The target is holo-[acyl-carrier-protein] synthase from a candidate division Zixibacteria bacterium, possibly just one domain of it.

Target sequence: MNEENLQSSFFEKNVSLGVDIESIERFKEMISRFKRSTLKRIYTETELKYCFSKINPAPSLAARFAFKEAAFKALSPLGERIYHRQVEINNSSSGAPQARFVSEELNSKYLLKVTLSHSRHDAIAFVAAIKRDDS

Starting nanobody binder, numbered sequentially along the chain: EVQLVESGGGLVQTGGSLRLSCTASGSGTFGHFMGWYRQVPGTQYELVAGIFGSYLILYEDSVKGRFTISRDNAKNTLYLQMNSLKPEDTGMYYCAGGMRGSSTLSWGQGTQVTVSS

Computed backbone of the complex, before any changes:
């Protein structure tokens, strides 16, 4: 196998992207009748604590939902199917979002990178998923 | 705008089954969210079942195992199969969807489900 074929095979098998956009107003209306137990099926406790520390939690909840959708889309071509609670955003002390799996086993298999952006109306998440070597 | 049209409600005995359908009319297409909400007499609206994107399905605890939500993208239709119905399932059932290109949630007119003892 020459280097070009090896690099192409690695890229096709090991790197994937996902994106998702959510209307903040539509998202707020959708979840307005969710019980706390239903939210806990989507979000981790860390995420709920962060989002509900805000006066208006809807933008932060929408952005994290977009992240989970984008992560699902990025991981599926790599052969990993996840549920929303299996990935989370944790904010650094500087406020920067950091993506991670809840499971350390999955963190050892994949590297997740995320960036978030929003307007007053929409939240968007872009995710890169990279399958680590099995060493 | 898009109109959501529900059907399949009715009167049924305890233990019976109903299948609700919700079709998006016009040029509208279901987007990320499609769901069924209900208002049981004396209560607020609650999510019964929802599909988020292509893979996440959520059920209210009291219906889990008895109800099944599904979609048919070719027919632009959302379904709710309701089995083992109980009198407490009586209520008005509403289809709701986040339509592609819309910043708001679309709602149907509702369909009545009545479960007799």
């Amino acid at each position: 196998m020459n280097e070009e074929n090896l690099q192409s095979s690695f890229f096709e098998k090991n790197v994937s992207l996902g994106v998702d956009i959510e209307s903040i107003e539509r998202f707020k209306e959708m979840i307005s009748r969710f019980k706390r137990s239903t939210l806990k099926r989507i979000y981790t406790e860390t995420e709920l604590k962060y989002c509900f520390s805000k006066i208006n939690p809807a933008p932060s909840l929408a952005a994290r939902f977009a992240f989970k959708e984008a992560a699902f889309k990025a991981l599926s071509p790599l052969g990993e199917r996840i549920y929303h609670r299996q990935v989370e955003i944790n904010n650094s002390s500087s406020g920067a979002p950091q993506a991670r799996f809840v499971s350390e086993e999955l963190n050892s298999k994949y590297l997740l990178k995320v960036t978030l952006s929003h307007s007053r109306h929409d939240a968007i998440a872009f995710v890169a998923a990279i399958k680590r070597d099995d060493s | 705008e898009v109109q959501l049209v529900e059907s399949g409600g009715g009167l049924v005995q305890t233990g019976g089954s109903l299948r609700l359908s919700c079709t998006a009319s016009g040029s509208g297409t279901f987007g990320h969210f499609m769901g069924w909400y209900r208002q049981v007499p004396g209560t607020q609206y609650e999510l019964v079942a929802g599909i988020f994107g292509s893979y996440l399905i959520l059920y209210e605890d009291s219906v889990k195992g008895r109800f099944t939500i599904s979609r048919d993208n070719a027919k632009n239709t959302l379904y709710l199969q309701m089995n083992s119905l109980k009198p407490e399932d009586t209520g008005m059932y509403y289809c709701a969807g986040g339509m592609r290109g819309s910043s708001t949630l679309s709602w149907g007119q509702g369909t009545q489900v009545t479960v007799s003892s």

All structures and outcomes here are computed predictions, and none comes from an experiment.

## Trial 1: Position 58

Does Leu58Phe reduce binding to the target? Yes, it is predicted to. In the binder's CDR2, Leu58 rests against Arg41 and Ile42 of a target helix. Phenylalanine keeps these neighbours and adds target Thr38, so lost contacts do not explain the result. A rigid ring may fit less comfortably than leucine.

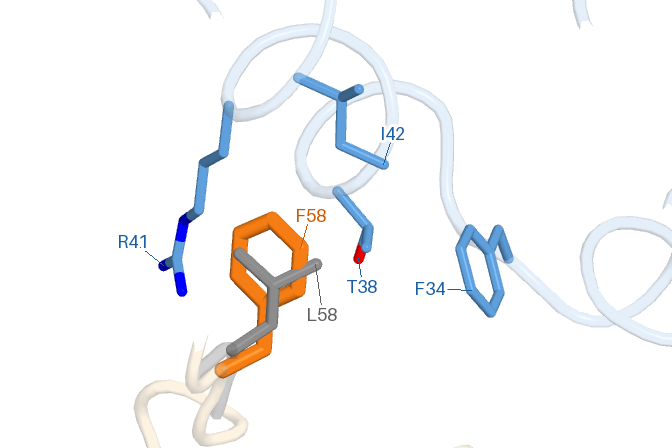
Leu58Phe beside target Thr38, Arg41 and Ile42, with the old side chain gray, the new one orange and target residues blue. In every panel, a dashed line is a polar contact in that particular model; the text goes by what most predictions agree on, which may be fewer bonds.

## Trial 2: Position 32

How does His32Arg alter the way the binder recognises the target? Predicted recognition improves. In CDR1, His32 hydrogen-bonds to Asp20 and Glu22 on a target strand. Arginine forms salt bridges with both and also reaches target Glu69. Its length and positive charge probably suit this acidic cluster, outweighing a lost backbone hydrogen bond from binder Met99 to target Arg26. This variant becomes the parent sequence, the basis for further edits.

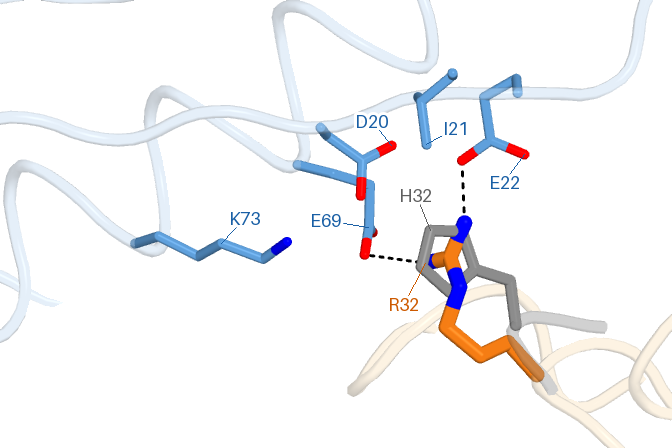
His32Arg with target Asp20, Glu22 and Glu69.

## Trial 3: CDR2 and CDR3

Following Phe52His + Ser54Gln + Ser102Gln, how does the binder compare with the parent sequence? It is predicted to bind worse. Binder His52 gains a hydrogen bond to target Glu22 but trades contact with Phe34 for Phe65. Binder Gln54 loses serine's hydrogen bonds to target Glu69, a plausible cost, while Gln102 keeps the backbone bond to target Arg26.

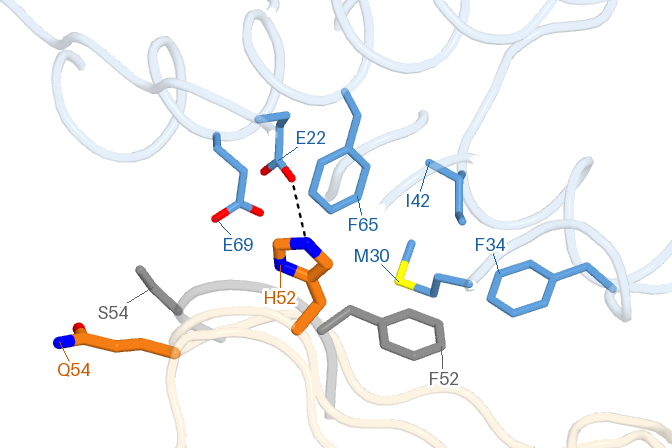
Phe52His + Ser54Gln near target Glu22, Met30, Phe34, Phe65 and Glu69.

## Trial 4: All three loops

Where does the Arg32Tyr + Ser54Gly + Ser103Thr + Leu105Pro variant land relative to the parent sequence? Far below it in predicted binding, with no reliable placement on the target. Tyrosine lacks the charge behind binder Arg32's salt bridges, and glycine lacks the hydroxyl Ser54 offers target Glu69. Proline may distort CDR3 where Leu105 meets target Arg26, Glu29 and Met30. Their effects cannot be separated.

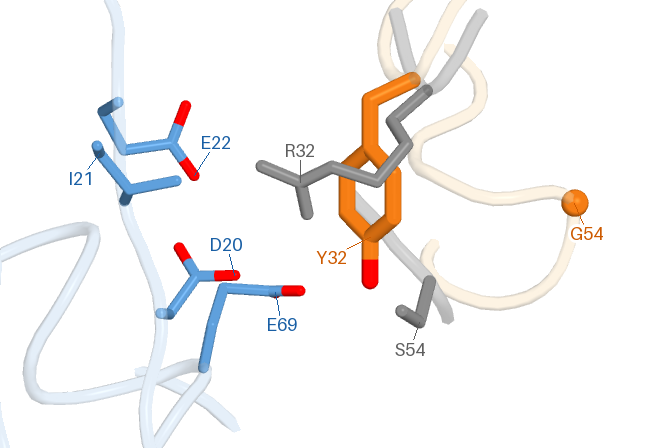
Arg32Tyr + Ser54Gly overlaid on the parent's pose, near target Asp20, Glu22 and Glu69.

## Trial 5: Positions 53 to 55 and 105

Would Gly53Trp + Ser54Lys + Tyr55Met + Leu105Glu tighten or loosen the grip on the target? The prediction is a much looser grip, with the binding position uncertain. Tryptophan may crowd target Phe65 and Glu69, and methionine cannot replace Tyr55's hydrogen bond to target His84. Binder Glu105 would also put a negative charge beside target Glu29.

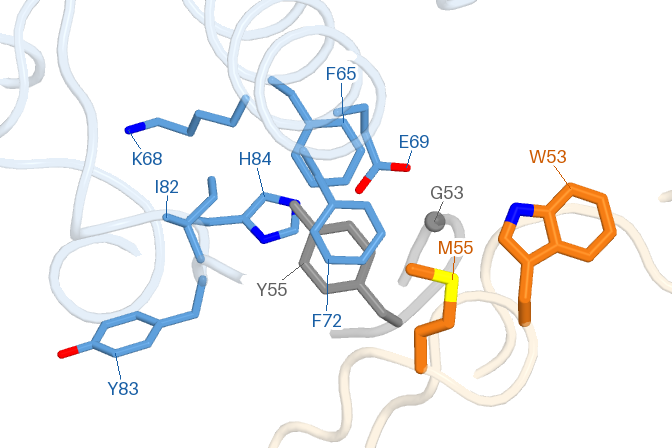
Gly53Trp + Tyr55Met overlaid on the parent's pose, near target Phe65, Glu69, Phe72 and His84.

## Trial 6: Position 55 and CDR3

Does Tyr55His + Met99Glu + Thr104Asp + Leu105Arg reduce binding? Yes, sharply, in the prediction. Binder His55 stays against target Phe72 and His84, but its hydrogen bond moves from His84 to the Ile82 backbone. Binder Arg105 loses leucine's hold on target Arg26, Glu29 and Met30, and framework contacts with target Met30 and Arg33 also go. Added charges may unseat this side of the interface.

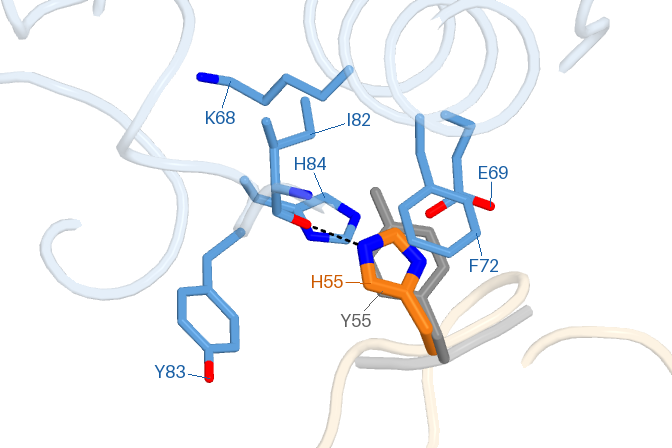
Tyr55His with target Phe72, Ile82, Tyr83 and His84.

## Trial 7: Positions 33, 53 and 98

How does Phe33Met + Gly53Gln + Gly98Ala alter recognition? Predicted recognition worsens greatly, and no dependable complex emerges. In the parent, binder Phe33 leans on target Met30, Gly53 grazes target Phe65 and Glu69, and Gly98 grazes target Arg26. The glycines may provide room or backbone flexibility, but these light contacts do not settle the cause.

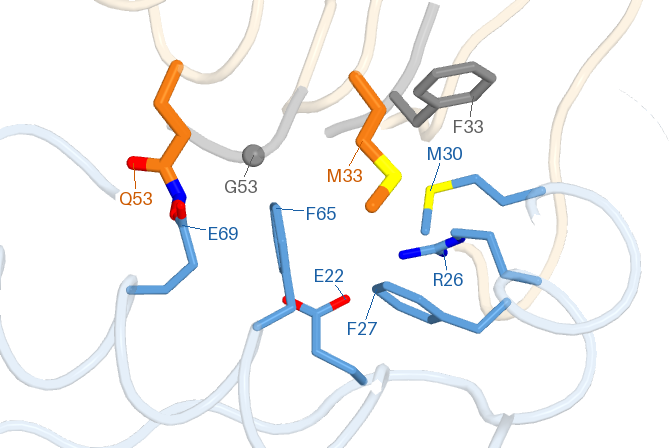
Phe33Met + Gly53Gln near target Met30, Phe65 and Glu69.

## Trial 8: Position 54 and CDR3

Following Ser54Ala + Gly98Asn + Ser103Asn + Thr104Ser, how does the binder compare with the parent sequence? Modelled binding is worse. Binder Ala54 keeps only the backbone hydrogen bond to target Glu69. Binder Asn98 gains contact with target Arg26, but Asn103 loses the backbone bonds to target Ser23 and Arg26, suggesting that CDR3 shifts.

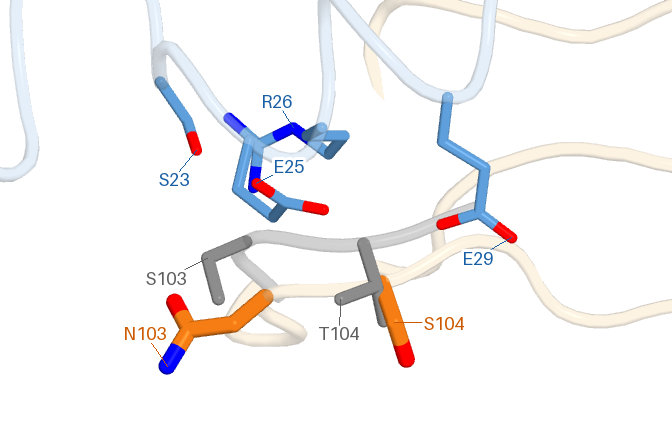
Ser103Asn + Thr104Ser near target Ser23, Arg26 and Glu29.

## Trial 9: Three CDR2 positions

Where does Ser54Tyr + Tyr55His + Leu58Tyr land relative to the parent sequence? Far below it, by prediction. Binder Tyr54 reaches target Phe72 and Lys73, but His55 loses target Tyr83 and His84, and Tyr58 trades target Ile42 for Thr38. The salt bridge from binder Glu60 to target Lys35 also breaks, so the new rings may displace the binder.

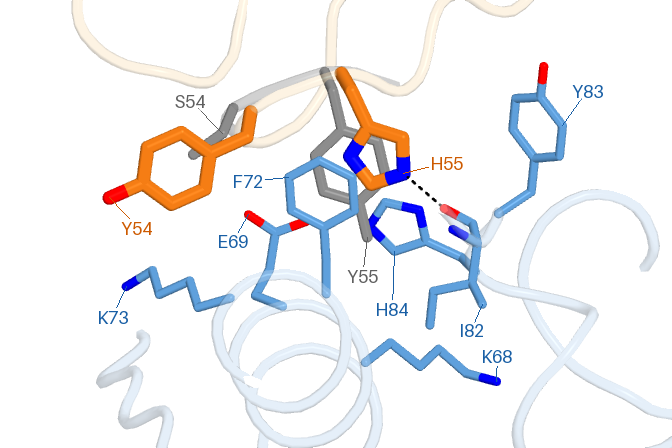
Ser54Tyr + Tyr55His near target Glu69, Phe72, Lys73 and His84.

## Trial 10: Positions 53, 55 and 99

Would Gly53Asn + Tyr55Arg + Met99Ile tighten or loosen the grip? They are predicted to tighten it. Binder Arg55 gives up tyrosine's contacts with target Tyr83 and His84, but stays against Phe72 and forms a salt bridge with Glu69. Binder Asn53 also hydrogen-bonds to that glutamate, while Ile99, like methionine, only brushes target Arg26. Better pairing with the acid is a likely explanation, though no edit is tested alone. All three enter the parent sequence.

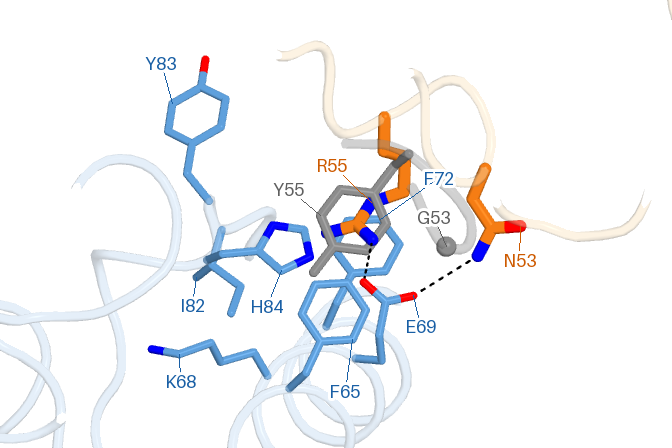
Gly53Asn + Tyr55Arg with target Glu69, Phe72 and His84.

## Trial 11: Positions 56, 98 and 102

Does Leu56His + Gly98Leu + Ser102Thr reduce binding? Yes, predicted binding falls steeply. Binder Leu56 lies against target Ile42, Phe65 and His84, whereas the more polar histidine leaves the first two for Tyr83. Binder Leu98 presses against target Arg26, and Ser103 loses its backbone bond to target Ser23. Either loop could be responsible.

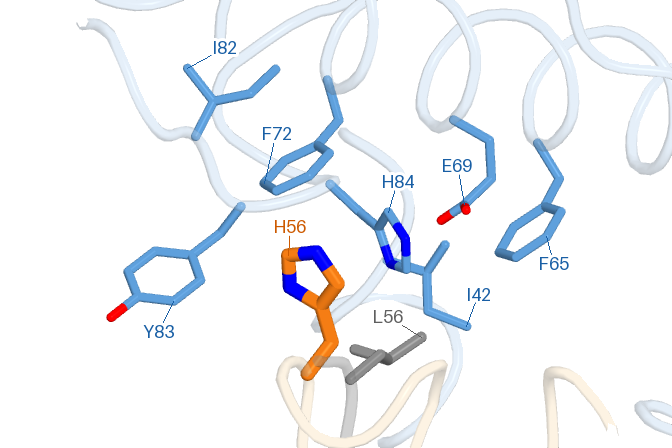
Leu56His near target Ile42, Phe65, Tyr83 and His84.

## Trial 12: CDR1 and position 52

How does Arg32His + Phe33Asp + Phe52Leu alter recognition? It becomes much worse in the prediction. Binder His32 makes no lasting contact, forfeiting the salt bridges to target Asp20 and Glu22. Binder Asp33 pairs with target Arg26 but sits near the like-charged Glu22. Binder Leu52 finds hydrophobic partners in target Met30, Phe34 and Phe65, so the CDR1 charge changes are the likelier cause.

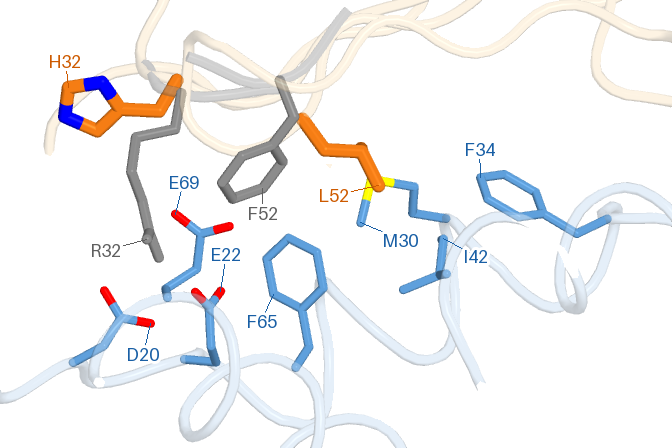
Arg32His + Phe52Leu near target Asp20, Glu22, Met30, Phe34 and Phe65.

## Trial 13: Positions 32, 56, 58 and 103

Following Arg32Met + Leu56Ala + Leu58Gly + Ser103Tyr, how does the binder compare with the parent sequence? It is predicted to bind far worse and cannot be placed with confidence. Methionine removes the charge facing target Asp20 and Glu22. Shrinking both binder leucines strips hydrophobic cover from target Phe34, Ile42 and Phe65. Both losses plausibly contribute.

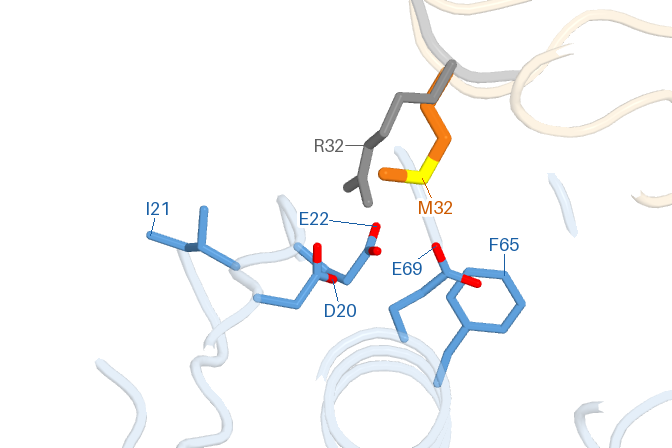
Arg32Met overlaid on the parent's pose, near target Asp20, Ile21 and Glu22.

## Trial 14: Position 103

Where does Ser103Arg land relative to the parent sequence? About on par in predicted binding, so the parent stays. Arginine preserves the backbone hydrogen bonds to target Ser23 and Arg26, and adds contacts with target His121 and a salt bridge to Asp122. Binder Arg32 meanwhile lies near the like-charged target Lys73. Extra contacts need not bring a net gain.

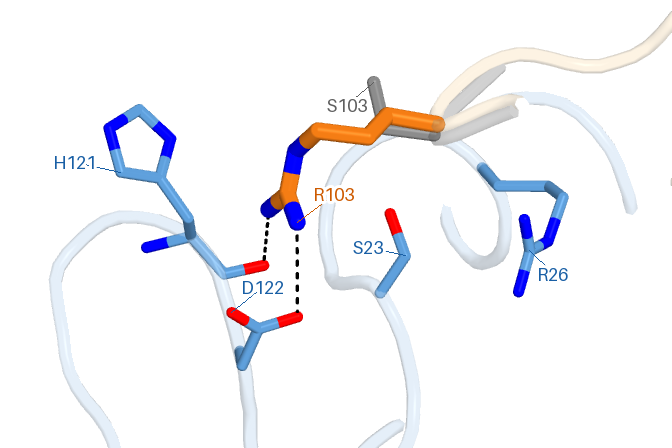
Ser103Arg with target Ser23, Arg26, His121 and Asp122.

## Trial 15: Position 33 and CDR2

Would Phe33Asn + Phe52Leu + Asn53Gly + Tyr59Leu tighten or loosen the grip? The modelled grip tightens. Binder Asn33 keeps target Met30 and adds Phe65, while Leu52 nestles among target Met30, Ile42 and Phe65. Position 59 still only skims target Arg41, but binder Ile57 gains a backbone bond to it. Smaller side chains may seat the loops better, despite Gly53 losing the hydrogen bond to target Glu69 and Leu56 leaving target Ile42 and Phe65. All four edits join the parent sequence.

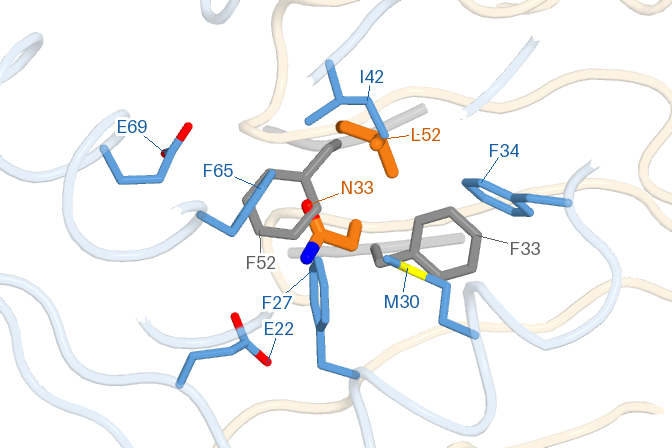
Phe33Asn + Phe52Leu with target Met30, Ile42 and Phe65.

## Trial 16: Position 55 and CDR3 again

Does Arg55Leu + Gly98Ile + Ser102Arg + Thr104Asn reduce binding? Yes, a large drop is predicted. Binder Leu55 keeps target Phe72 but loses His84 and the Glu69 salt bridge, although Ser54 regains hydrogen bonds to that glutamate. Binder Ile98 meets target Arg26, and Ser103 again loses its bond to target Ser23. Lost charge and a shifted CDR3 may both matter.

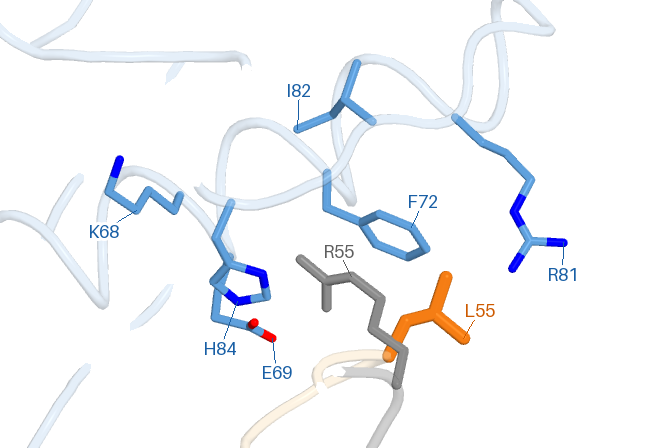
Arg55Leu near target Glu69, Phe72 and His84.

## Trial 17: Positions 55, 56 and 98

How does Arg55Met + Leu56Tyr + Gly98Tyr alter recognition? Predicted recognition is far poorer, with no trustworthy binding arrangement. Methionine cannot maintain the salt bridge to target Glu69, and the binder's new tyrosines add bulk beside target His84 and Arg26. No single edit can be blamed.

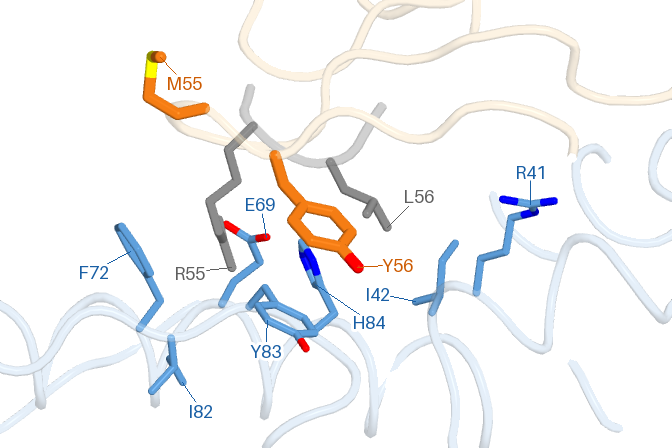
Arg55Met + Leu56Tyr overlaid on the parent's pose, near target Glu69, Phe72 and His84.

## Trial 18: Position 58 again

Following Leu58Tyr, how does the binder compare with the parent sequence? Its predicted binding is far worse, and its position on the target is unresolved. Binder Leu58 fits among target Phe34, Thr38 and Arg41. Together with the earlier phenylalanine result, this suggests the space accommodates an aromatic ring poorly.

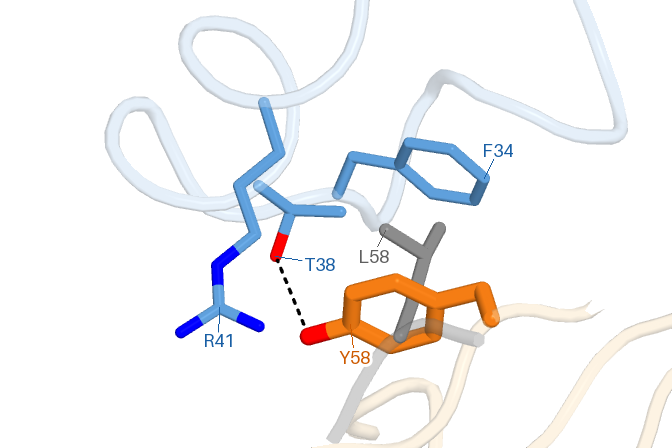
Leu58Tyr near target Phe34, Thr38 and Arg41.

## What the predictions favor

The best design comes from trial 15 and differs from the start by His32Arg + Phe33Asn + Phe52Leu + Tyr55Arg + Tyr59Leu + Met99Ile. It is predicted to bind far better than the start, with a confidently modelled interface.

Final sequence: EVQLVESGGGLVQTGGSLRLSCTASGSGTFGRNMGWYRQVPGTQYELVAGILGSRLILLEDSVKGRFTISRDNAKNTLYLQMNSLKPEDTGMYYCAGGIRGSSTLSWGQGTQVTVSS

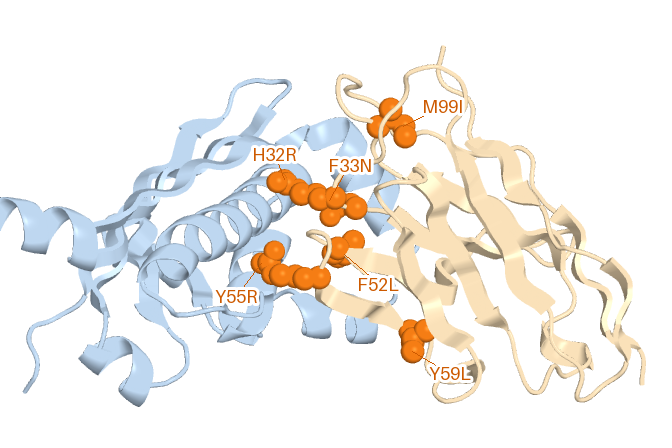
The final complex, with the target pale blue, the binder pale orange and side chains that differ from the start as orange spheres.

The predictions favor long, positive side chains facing the target's acidic cluster. Binder Arg32, the only improvement isolated by a single edit, pairs with target Asp20 and Glu22. Binder Arg55 pairs with target Glu69 while lying against Phe72 and His84.

The target's hydrophobic surface appears to suit moderately sized side chains: binder Asn33 and Leu52 around target Met30 and Phe65, Leu56 at target His84, Leu58 near target Phe34 and Thr38, and Leu105 against target Arg26, Glu29 and Met30. Binder positions 102 and 103 hold target Arg26 and Ser23 through the backbone, so loop shape probably matters most there. The framework adds support through Tyr37, Tyr45, Leu47, Glu60 and Trp107, along the target stretch from Glu29 to Lys35.

The clearest thing to avoid is an aromatic ring at binder position 58. On weaker evidence from combined edits, the predictions also disfavor removing either arginine, enlarging Gly98, or putting a charge or proline at position 105.